Designing an antibody against a Psychroflexus acyl carrier protein

The target is acyl carrier protein from Psychroflexus: MKDKLIEEFKDILELEDETIEAESNFRDYDDWDSIAALSVMAYLDSEFNFSIKAEDFKQINTINQLVALMNKNA

The starting antibody Fv, with each chain numbered sequentially: VH: QVQLQESGGDLVKPGGSLRLSCAASGFTADLYALNWVRQAPGKGLEWLSSIDTLIDRINYADSVKGRFTISRDNAKNSLYLQMNSLRAEDTAVYYCARQDLSIYDTEKKEYWGQGTLVTVSS VL: QSALTQPPSASGSPGQSVTISCTGTSSEMKNDVYLSWYQQHPGKAPKLMIYEVSKRPSGVPDRFSGSKSGNTASLTVSGLQAEDEADYFCSSRNSKSLQVFGGGTKLTVL

Computed backbone of the complex, before any changes:
């Protein structure tokens, strides 16, 4: 789960030469915008059958927080 | 059924201030991006500023950063642009635009107002 | 950085096809999600014609099509009609993920 999310966040944030750490705040990246957010939410739904609400997603700043939320509601 | 309506365009002197409003009605989407875009007479389109309700972010073009402030009033369903230290090059028609956001809609939904004219002249 | 580059004008006769180009930097052109085309008639607001390189919103006729090759996007208007006479703008995002527009192309129907 976590490794797949890291790779998808790299693709969405266009991080060719660097990786994103699971503790990094992904909202601080230059390419983070509403399209990036929608792409992440769509990926959770398609890949993990996890339909995250926008209000819950607003509380998430790191991949580790996202994994914890997904495991709690799985 | 959905409508965006700009208002507040006027003639102002250089160095002056003006507040533009954009009233939204008939929209049902909970998540959206709101934008100000301007067009100088006979010129192209210039994006100025945005508010995004999904990521809670405000952005400004370098040309207006520090002089213009975007804001919204959720209760009134309105978007504002406070314009300070106005210059002749700020003369333009100012549009508000809205992009509704949804992971389940495959079609991009984008709406524009009719524009409001701001003239900055001595 | 630089605004997206479009030819200042294009023309065609009714029934013909016209292609309008839009060239940007690699960073502006690499992400298909932001690549859009707008039509604007005099005195009117812009209207979204194409998004994500080649997708059409409902109500946009299929004679409007979009494509991209390398750092150049193209809008093709086939079966040209008098009502297609308008200004056309491409749009994308710059390296800071802020929206940018091309300078516009005035399409004349002869």
């Amino acid at each position: 789960m976590k490794d797949k999310l890291i790779e998808e966040f790299k693709d969405i944030l266009e991080l060719e030469d660097e990786t994103i750490e699971a503790e990094s705040n992904f909202r601080d990246y230059d390419d983070w915008d509403s399209i990036a957010a929608l792409s992440v939410m769509a990926y959770l739904d398609s890949e993990f059958n996890f339909s995250i609400k926008a209000e819950d997603f607003k509380q998430i700043n790191t991949i580790n927080q996202l994994v914890a939320l997904m495991n709690k509601n799985a | 059924q959905v409508q965006l309506q700009e208002s507040g365009g006027d003639l102002v002197k250089p160095g002056g201030s003006l507040r533009l409003s954009c009233a939204a009605s008939g929209f049902t989407a909970d998540l959206y991006a709101l934008n100000w875009v301007r067009q100088a007479p006979g010129k192209g389109l210039e994006w100025l500023s945005s508010i995004d309700t999904l990521i809670d972010r405000i952005n400004y073009a370098d040309s207006v950063k520090g002089r213009f402030t975007i804001s919204r009033d959720n209760a009134k369903n309105s978007l504002y642009l406070q314009m300070n230290s106005l210059r002749a090059e700020d003369t333009a028609v100012y549009y508000c635009a809205r992009q509704d956001l949804s992971i389940y809609d495959t079609e991009k939904k984008e709406y524009w107002g009719q524009g409001t004219l701001v003239t900055v002249s001595s | 950085q630089s605004a997206l580059t479009q030819p200042p004008s294009a023309s065609g006769s009714p029934g013909q096809s016209v292609t309008i180009s839009c060239t940007g930097t690699s960073s502006e052109m690499k992400n298909d999600v932001y690549l859009s085309w707008y039509q604007q008639h005099p005195g009117k607001a812009p209207k979204l014609m194409i998004y994500e390189v080649s997708k059409r919103p409902s109500g946009v006729p299929d004679r409007f099509s979009g494509s991209k090759s390398g750092n150049t996007a193209s809008l093709t208007v086939s079966g040209l009609q008098a009502e297609d006479e308008a200004d056309y703008f491409c749009s994308s995002r710059n390296s800071k993920s802020l929206q940018v527009f091309g300078g516009g192309t005035k399409l004349t129907v002869l």

All structures and binding effects described here are computed predictions, not measurements.

1. Heavy Ile55 rests against target Trp32, Asp33 and Ser34, while light Ser97 grazes target Asp30 and Asp31's neighbor Asp33. What do heavy I55V and light S97N do together? They are predicted to impair binding greatly, leaving no reliable bound structure. Valine may be too short to fill isoleucine's place, but either edit could be responsible.

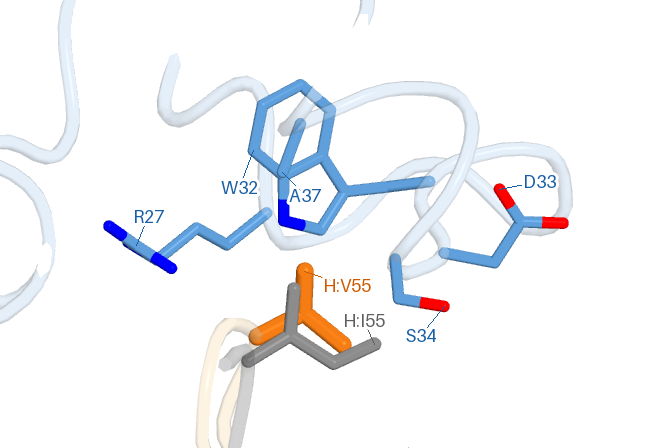
Heavy I55V near target Trp32, Asp33 and Ser34, with the old side chain gray, the new one orange and the target's residues blue. The close-ups each come from a single predicted structure, whose polar contacts are dashed; the text counts only contacts that most of the models share.

2. Heavy Ser102 brushes target Leu38, and light Asn31 hydrogen-bonds to target Glu14. How do the larger side chains of heavy S102I and light N31W fare? Predicted affinity is about the same, so the starting design remains the current lead. Ile102 still only brushes Leu38, Trp31 lies against Glu14, and heavy Tyr104 meets target Ala42. The added packing may simply offset the lost hydrogen bond.

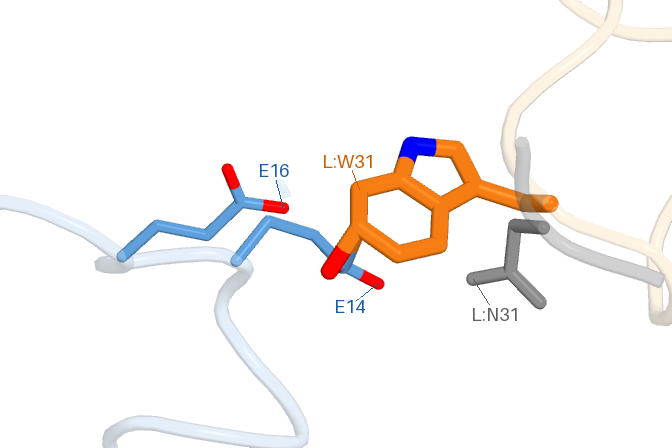
Light N31W beside target Glu14 and Glu16.

3. Heavy Leu31 sits against target Ala54. What follows from heavy L31K, paired with light S97V near target Asp30 and Asp33? The candidate ranks far worse, with no dependable pose. A charge beside alanine or a greasy group beside aspartates could each be unfavorable.

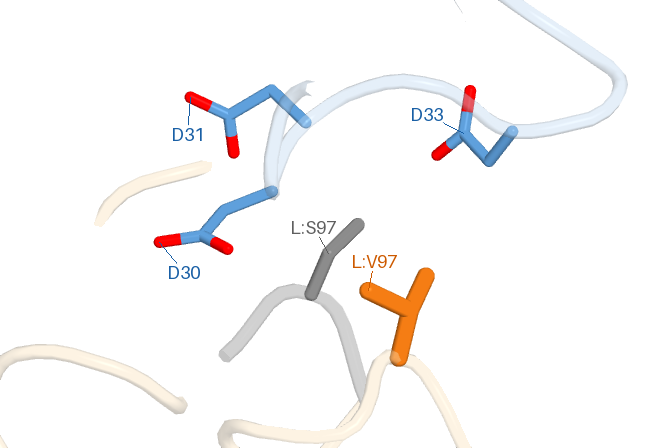
Light S97V near target Asp30, Asp31 and Asp33.

4. Heavy Gln99, in CDR-H3, has no lasting contact with the target. Can heavy Q99R matter? It is predicted to improve binding and joins the current lead. Arg99 only skims target Ile35, while light Lys30 gains a salt bridge to target Glu16. Extra positive charge may suit this acidic target, though arginine's own contact explains little.

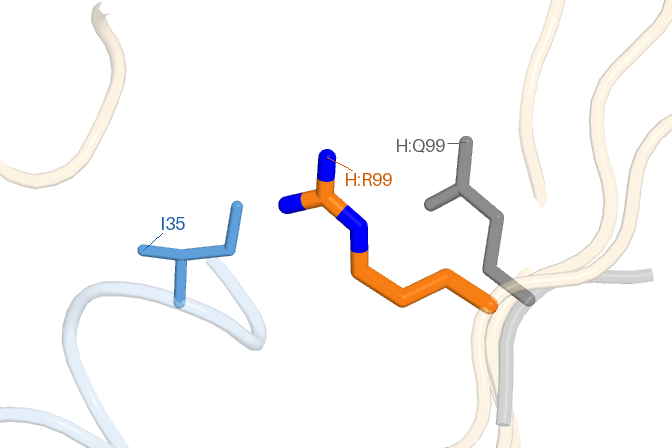
Heavy Q99R beside target Ile35.

5. Heavy Asp52, in CDR-H2, lies against target Ser34. What does heavy D52Y change? The predicted effect is about neutral, and the edit is not kept. The antibody adopts a different pose, with Tyr52 hydrogen-bonding to target Asp45 and touching Asp45 and Ser46. The ring may not fit the original arrangement.

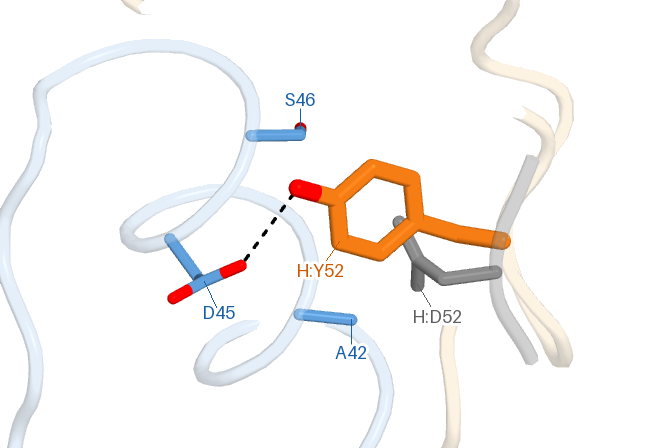
Heavy D52Y near target Ala42, Asp45 and Ser46, with the old binder laid onto the new pose.

6. Would heavy L31V serve where leucine meets target Ala54? Predicted affinity decreases. Valine makes no steady contact, probably because it is too short. Heavy Asp52 gains a hydrogen bond to the backbone of target Ser34, but heavy Leu101 leaves that residue and light Lys30 loses its bridge to Glu16.

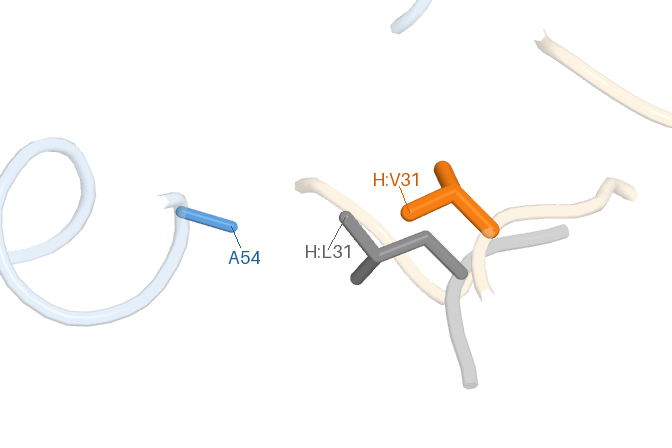
Heavy L31V near target Ala54.

7. Heavy Arg99 lightly touches target Ile35, as light Asn31 now does target Glu14. What happens with heavy R99L and light N31G? The predicted effect is strongly negative, and no trustworthy complex emerges. Lost charge or a floppier CDR-L1 could be the cause; such faint contacts do not explain it.

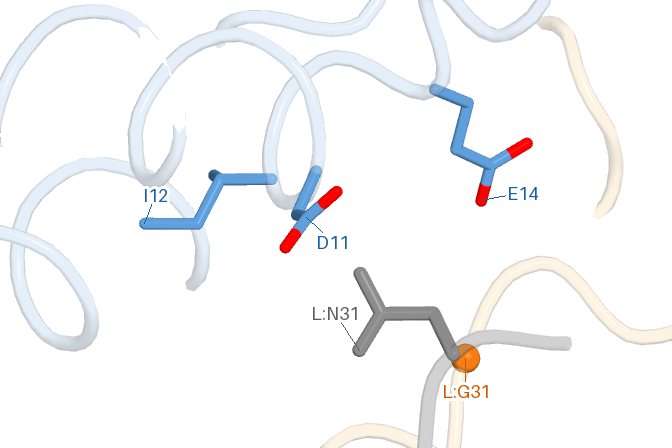
Light N31G near target Asp11, Ile12 and Glu14, with the variant laid onto the earlier design's pose.

8. Heavy Leu31 still contacts target Ala54, and light Asn94 has no steady partner. How do heavy L31M and light N94D compare? The candidate is predicted to bind more tightly, and both edits enter the current lead. Met31 reaches target Lys58 as well as Ala54, while Asp94 makes no steady contact. Light Lys30 switches from target Glu16 to Asp31, and light Arg93 loses its bridge to target Asp33. Methionine's reach is a plausible reason, but neither edit is tested alone.

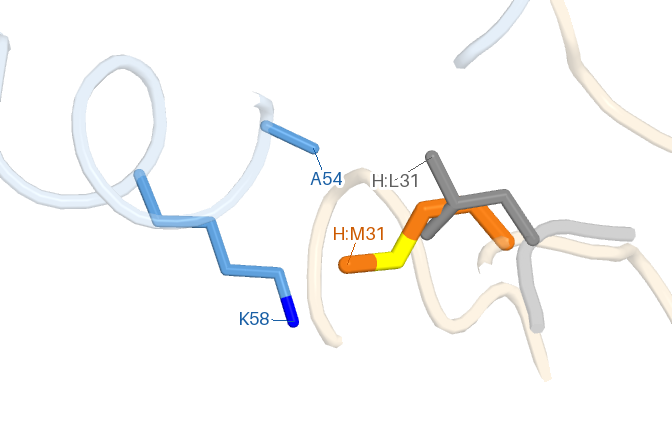
Heavy L31M beside target Ala54 and Lys58.

9. Heavy Leu54 nestles against target Ser34, Ala37 and Leu38, and heavy Leu101 against Ser34 and Leu38. What comes of heavy L54Y with heavy L101R? Predicted affinity decreases sharply, and the model cannot place the antibody with confidence. This largely nonpolar helical surface may reject the bulky ring, the charge or both.

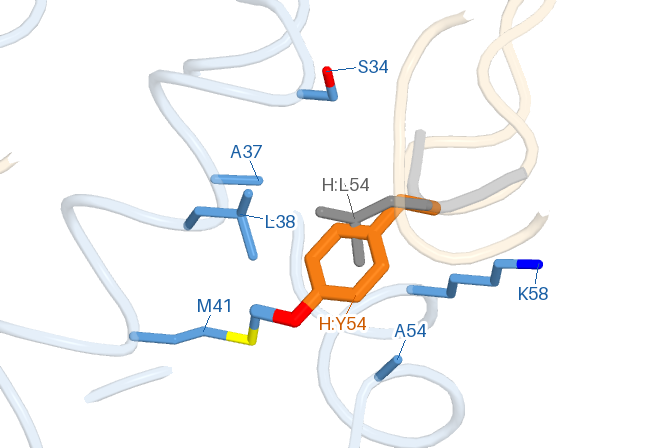
Heavy L54Y among target Ser34, Ala37, Leu38, Met41, Ala54 and Lys58.

10. Heavy Ile55 contacts target Asp33 and Ser34. Light Tyr34 hydrogen-bonds to Asp33 and leans on both it and Ile35. Where do heavy I55L and light Y34S lead? The candidate ranks much worse and has no convincing pose. Serine probably cannot replace the ring's packing or reach, and leucine's different branching may also matter.

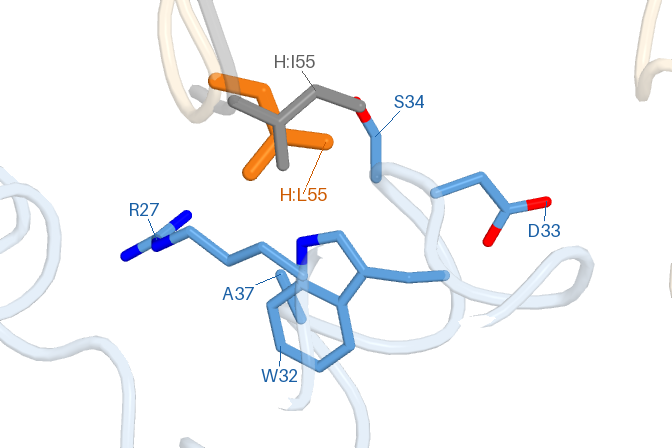
Heavy I55L near target Trp32, Asp33 and Ser34.

11. Heavy Ala33 has no steady target contact, and light Ser97 now hydrogen-bonds to target Asp33. What is the effect of heavy A33K and light S97K? The predicted effect is positive, and both are carried into the current lead. Lys97 forms a salt bridge with target Asp31, while Lys33 finds no lasting partner. Light Arg93 bridges to target Asp31 and Asp33, and light Lys30 moves from Asp31 to Glu14. Better charge pairing with the acidic loop seems likely, though the credit cannot be divided.

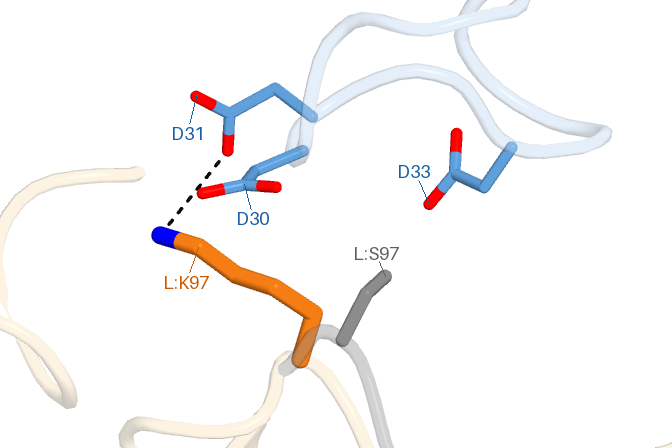
Light S97K beside target Asp30, Asp31 and Asp33.

12. Heavy Ile55 lies along target Trp32, Asp33 and Ser34, and light Lys30 pairs with target Glu14. How do heavy I55K and light K30R perform? The candidate is predicted to bind far more weakly, with no credible pose. Since arginine preserves the charge, suspicion falls on losing isoleucine's compact shape, although that edit is not isolated.

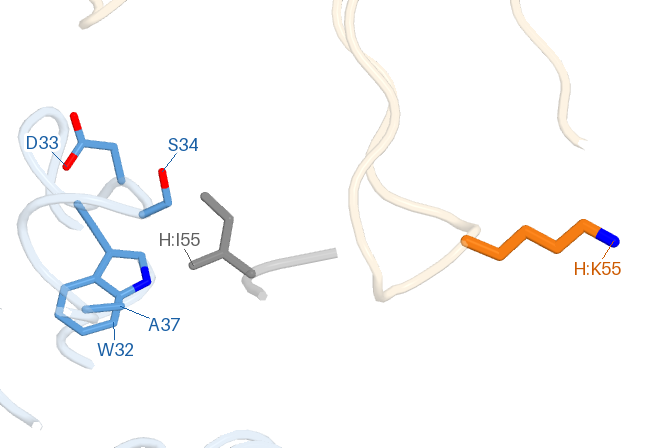
Heavy I55K near target Trp32, Asp33, Ser34 and Ala37, with the variant laid onto the earlier design's pose.

13. Heavy Leu34, in CDR-H1, makes no regular contact with the target. What does heavy L34S do? It ranks better and becomes part of the current lead. Serine makes no such contact either, so the interface offers no explanation; an indirect effect on loop shape is possible.

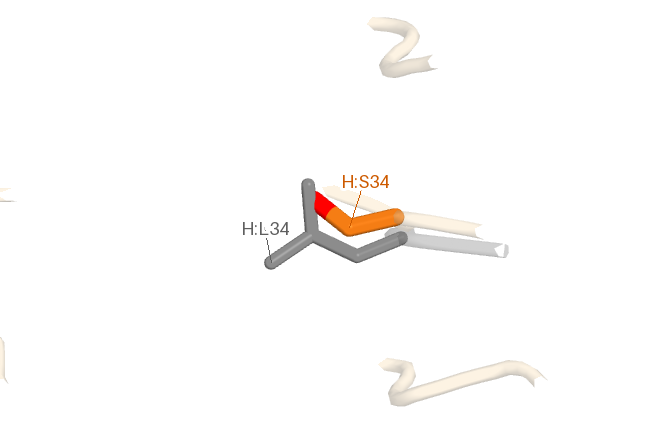
Heavy L34S, with no target residue close enough to be drawn.

14. Heavy Thr53 makes a backbone hydrogen bond to target Lys58, and heavy Ser102 grazes target Leu38. What about heavy T53D with heavy S102D? The pair is predicted to impair binding, although both contacts persist. Heavy Leu54 gains target Ala54, and heavy Tyr104 takes over target Asp45 from heavy Ile103, adding a hydrogen bond. Extra negative charge facing an acidic protein may outweigh those gains.

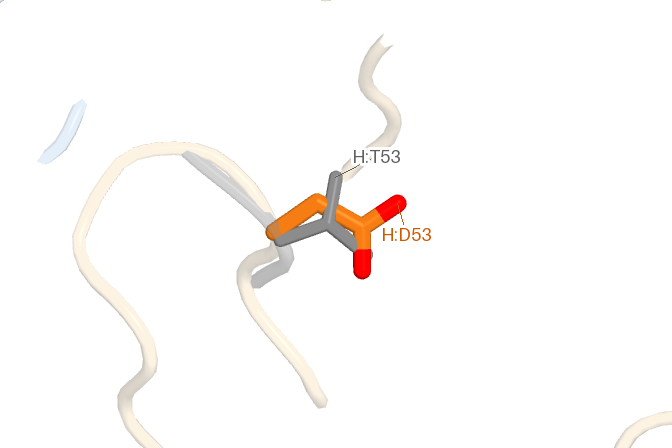
Heavy T53D, with no target residue near enough to appear.

15. Heavy Ile103 spans target Leu38, Met41, Ala42 and Asp45. How does heavy I103A fare? The candidate ranks worse. Alanine only skims Leu38, and heavy Leu101 loses that residue. Heavy Tyr104 moves onto Leu38, Met41 and Ala42, but apparently cannot make up for isoleucine's fit.

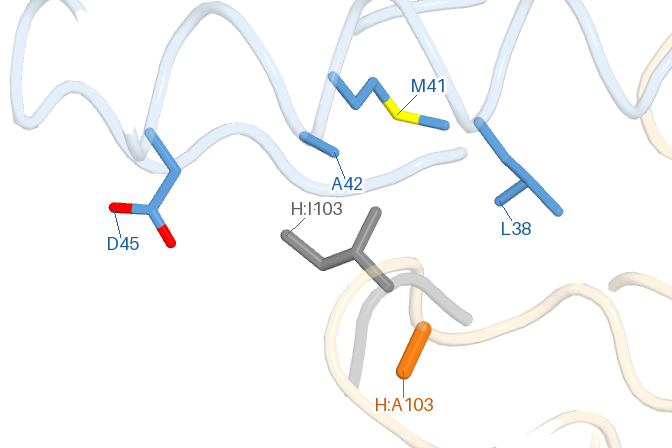
Heavy I103A facing target Leu38, Met41, Ala42 and Asp45.

The best design is candidate 13, carrying heavy L31M, A33K, L34S and Q99R with light N94D and S97K. It ranks far better than the start, and its predicted interface is confident.

Its sequence is: VH: QVQLQESGGDLVKPGGSLRLSCAASGFTADMYKSNWVRQAPGKGLEWLSSIDTLIDRINYADSVKGRFTISRDNAKNSLYLQMNSLRAEDTAVYYCARRDLSIYDTEKKEYWGQGTLVTVSS VL: QSALTQPPSASGSPGQSVTISCTGTSSEMKNDVYLSWYQQHPGKAPKLMIYEVSKRPSGVPDRFSGSKSGNTASLTVSGLQAEDEADYFCSSRDSKKLQVFGGGTKLTVL

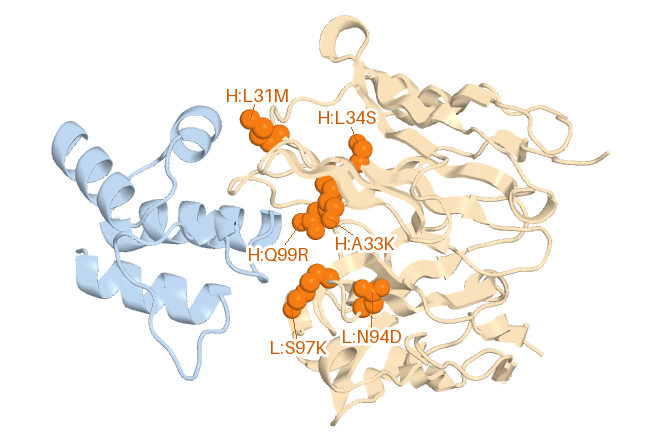
The final complex, with the target pale blue, the binder pale orange and side chains that differ from the start as orange spheres.

The predictions favor nonpolar side chains against the target's helical surface from Ser34 to Asp45: heavy Leu54, Leu101 and Ile103, with light Val33 and Tyr34 over Ile35. Heavy Ile55 lies beside target Trp32 to Ser34, and every candidate replacing it loses its pose, though always with a second edit. Target Ala54 and Lys58 appear to suit a long, uncharged residue such as heavy Met31.

Around this core, the predictions favor positive charge toward the acidic loops: light Lys30 at target Glu14, light Arg93 at Asp31 and Asp33, and light Lys97 at Asp31. Polar support comes from light Tyr34 at target Asp33, light Asn31 at Glu14, heavy Asp52 at Ser34, heavy Arg57 at the Trp32 backbone, and heavy Thr53 and Asp56 at Lys58. Heavy Arg99 and Ser34 are favored despite little or no direct contact. The predictions discourage shortening heavy 31 or 103 and, less certainly because those edits come in pairs, putting bulk or charge into the nonpolar core, removing light Tyr34, or adding aspartates at heavy 53 and 102.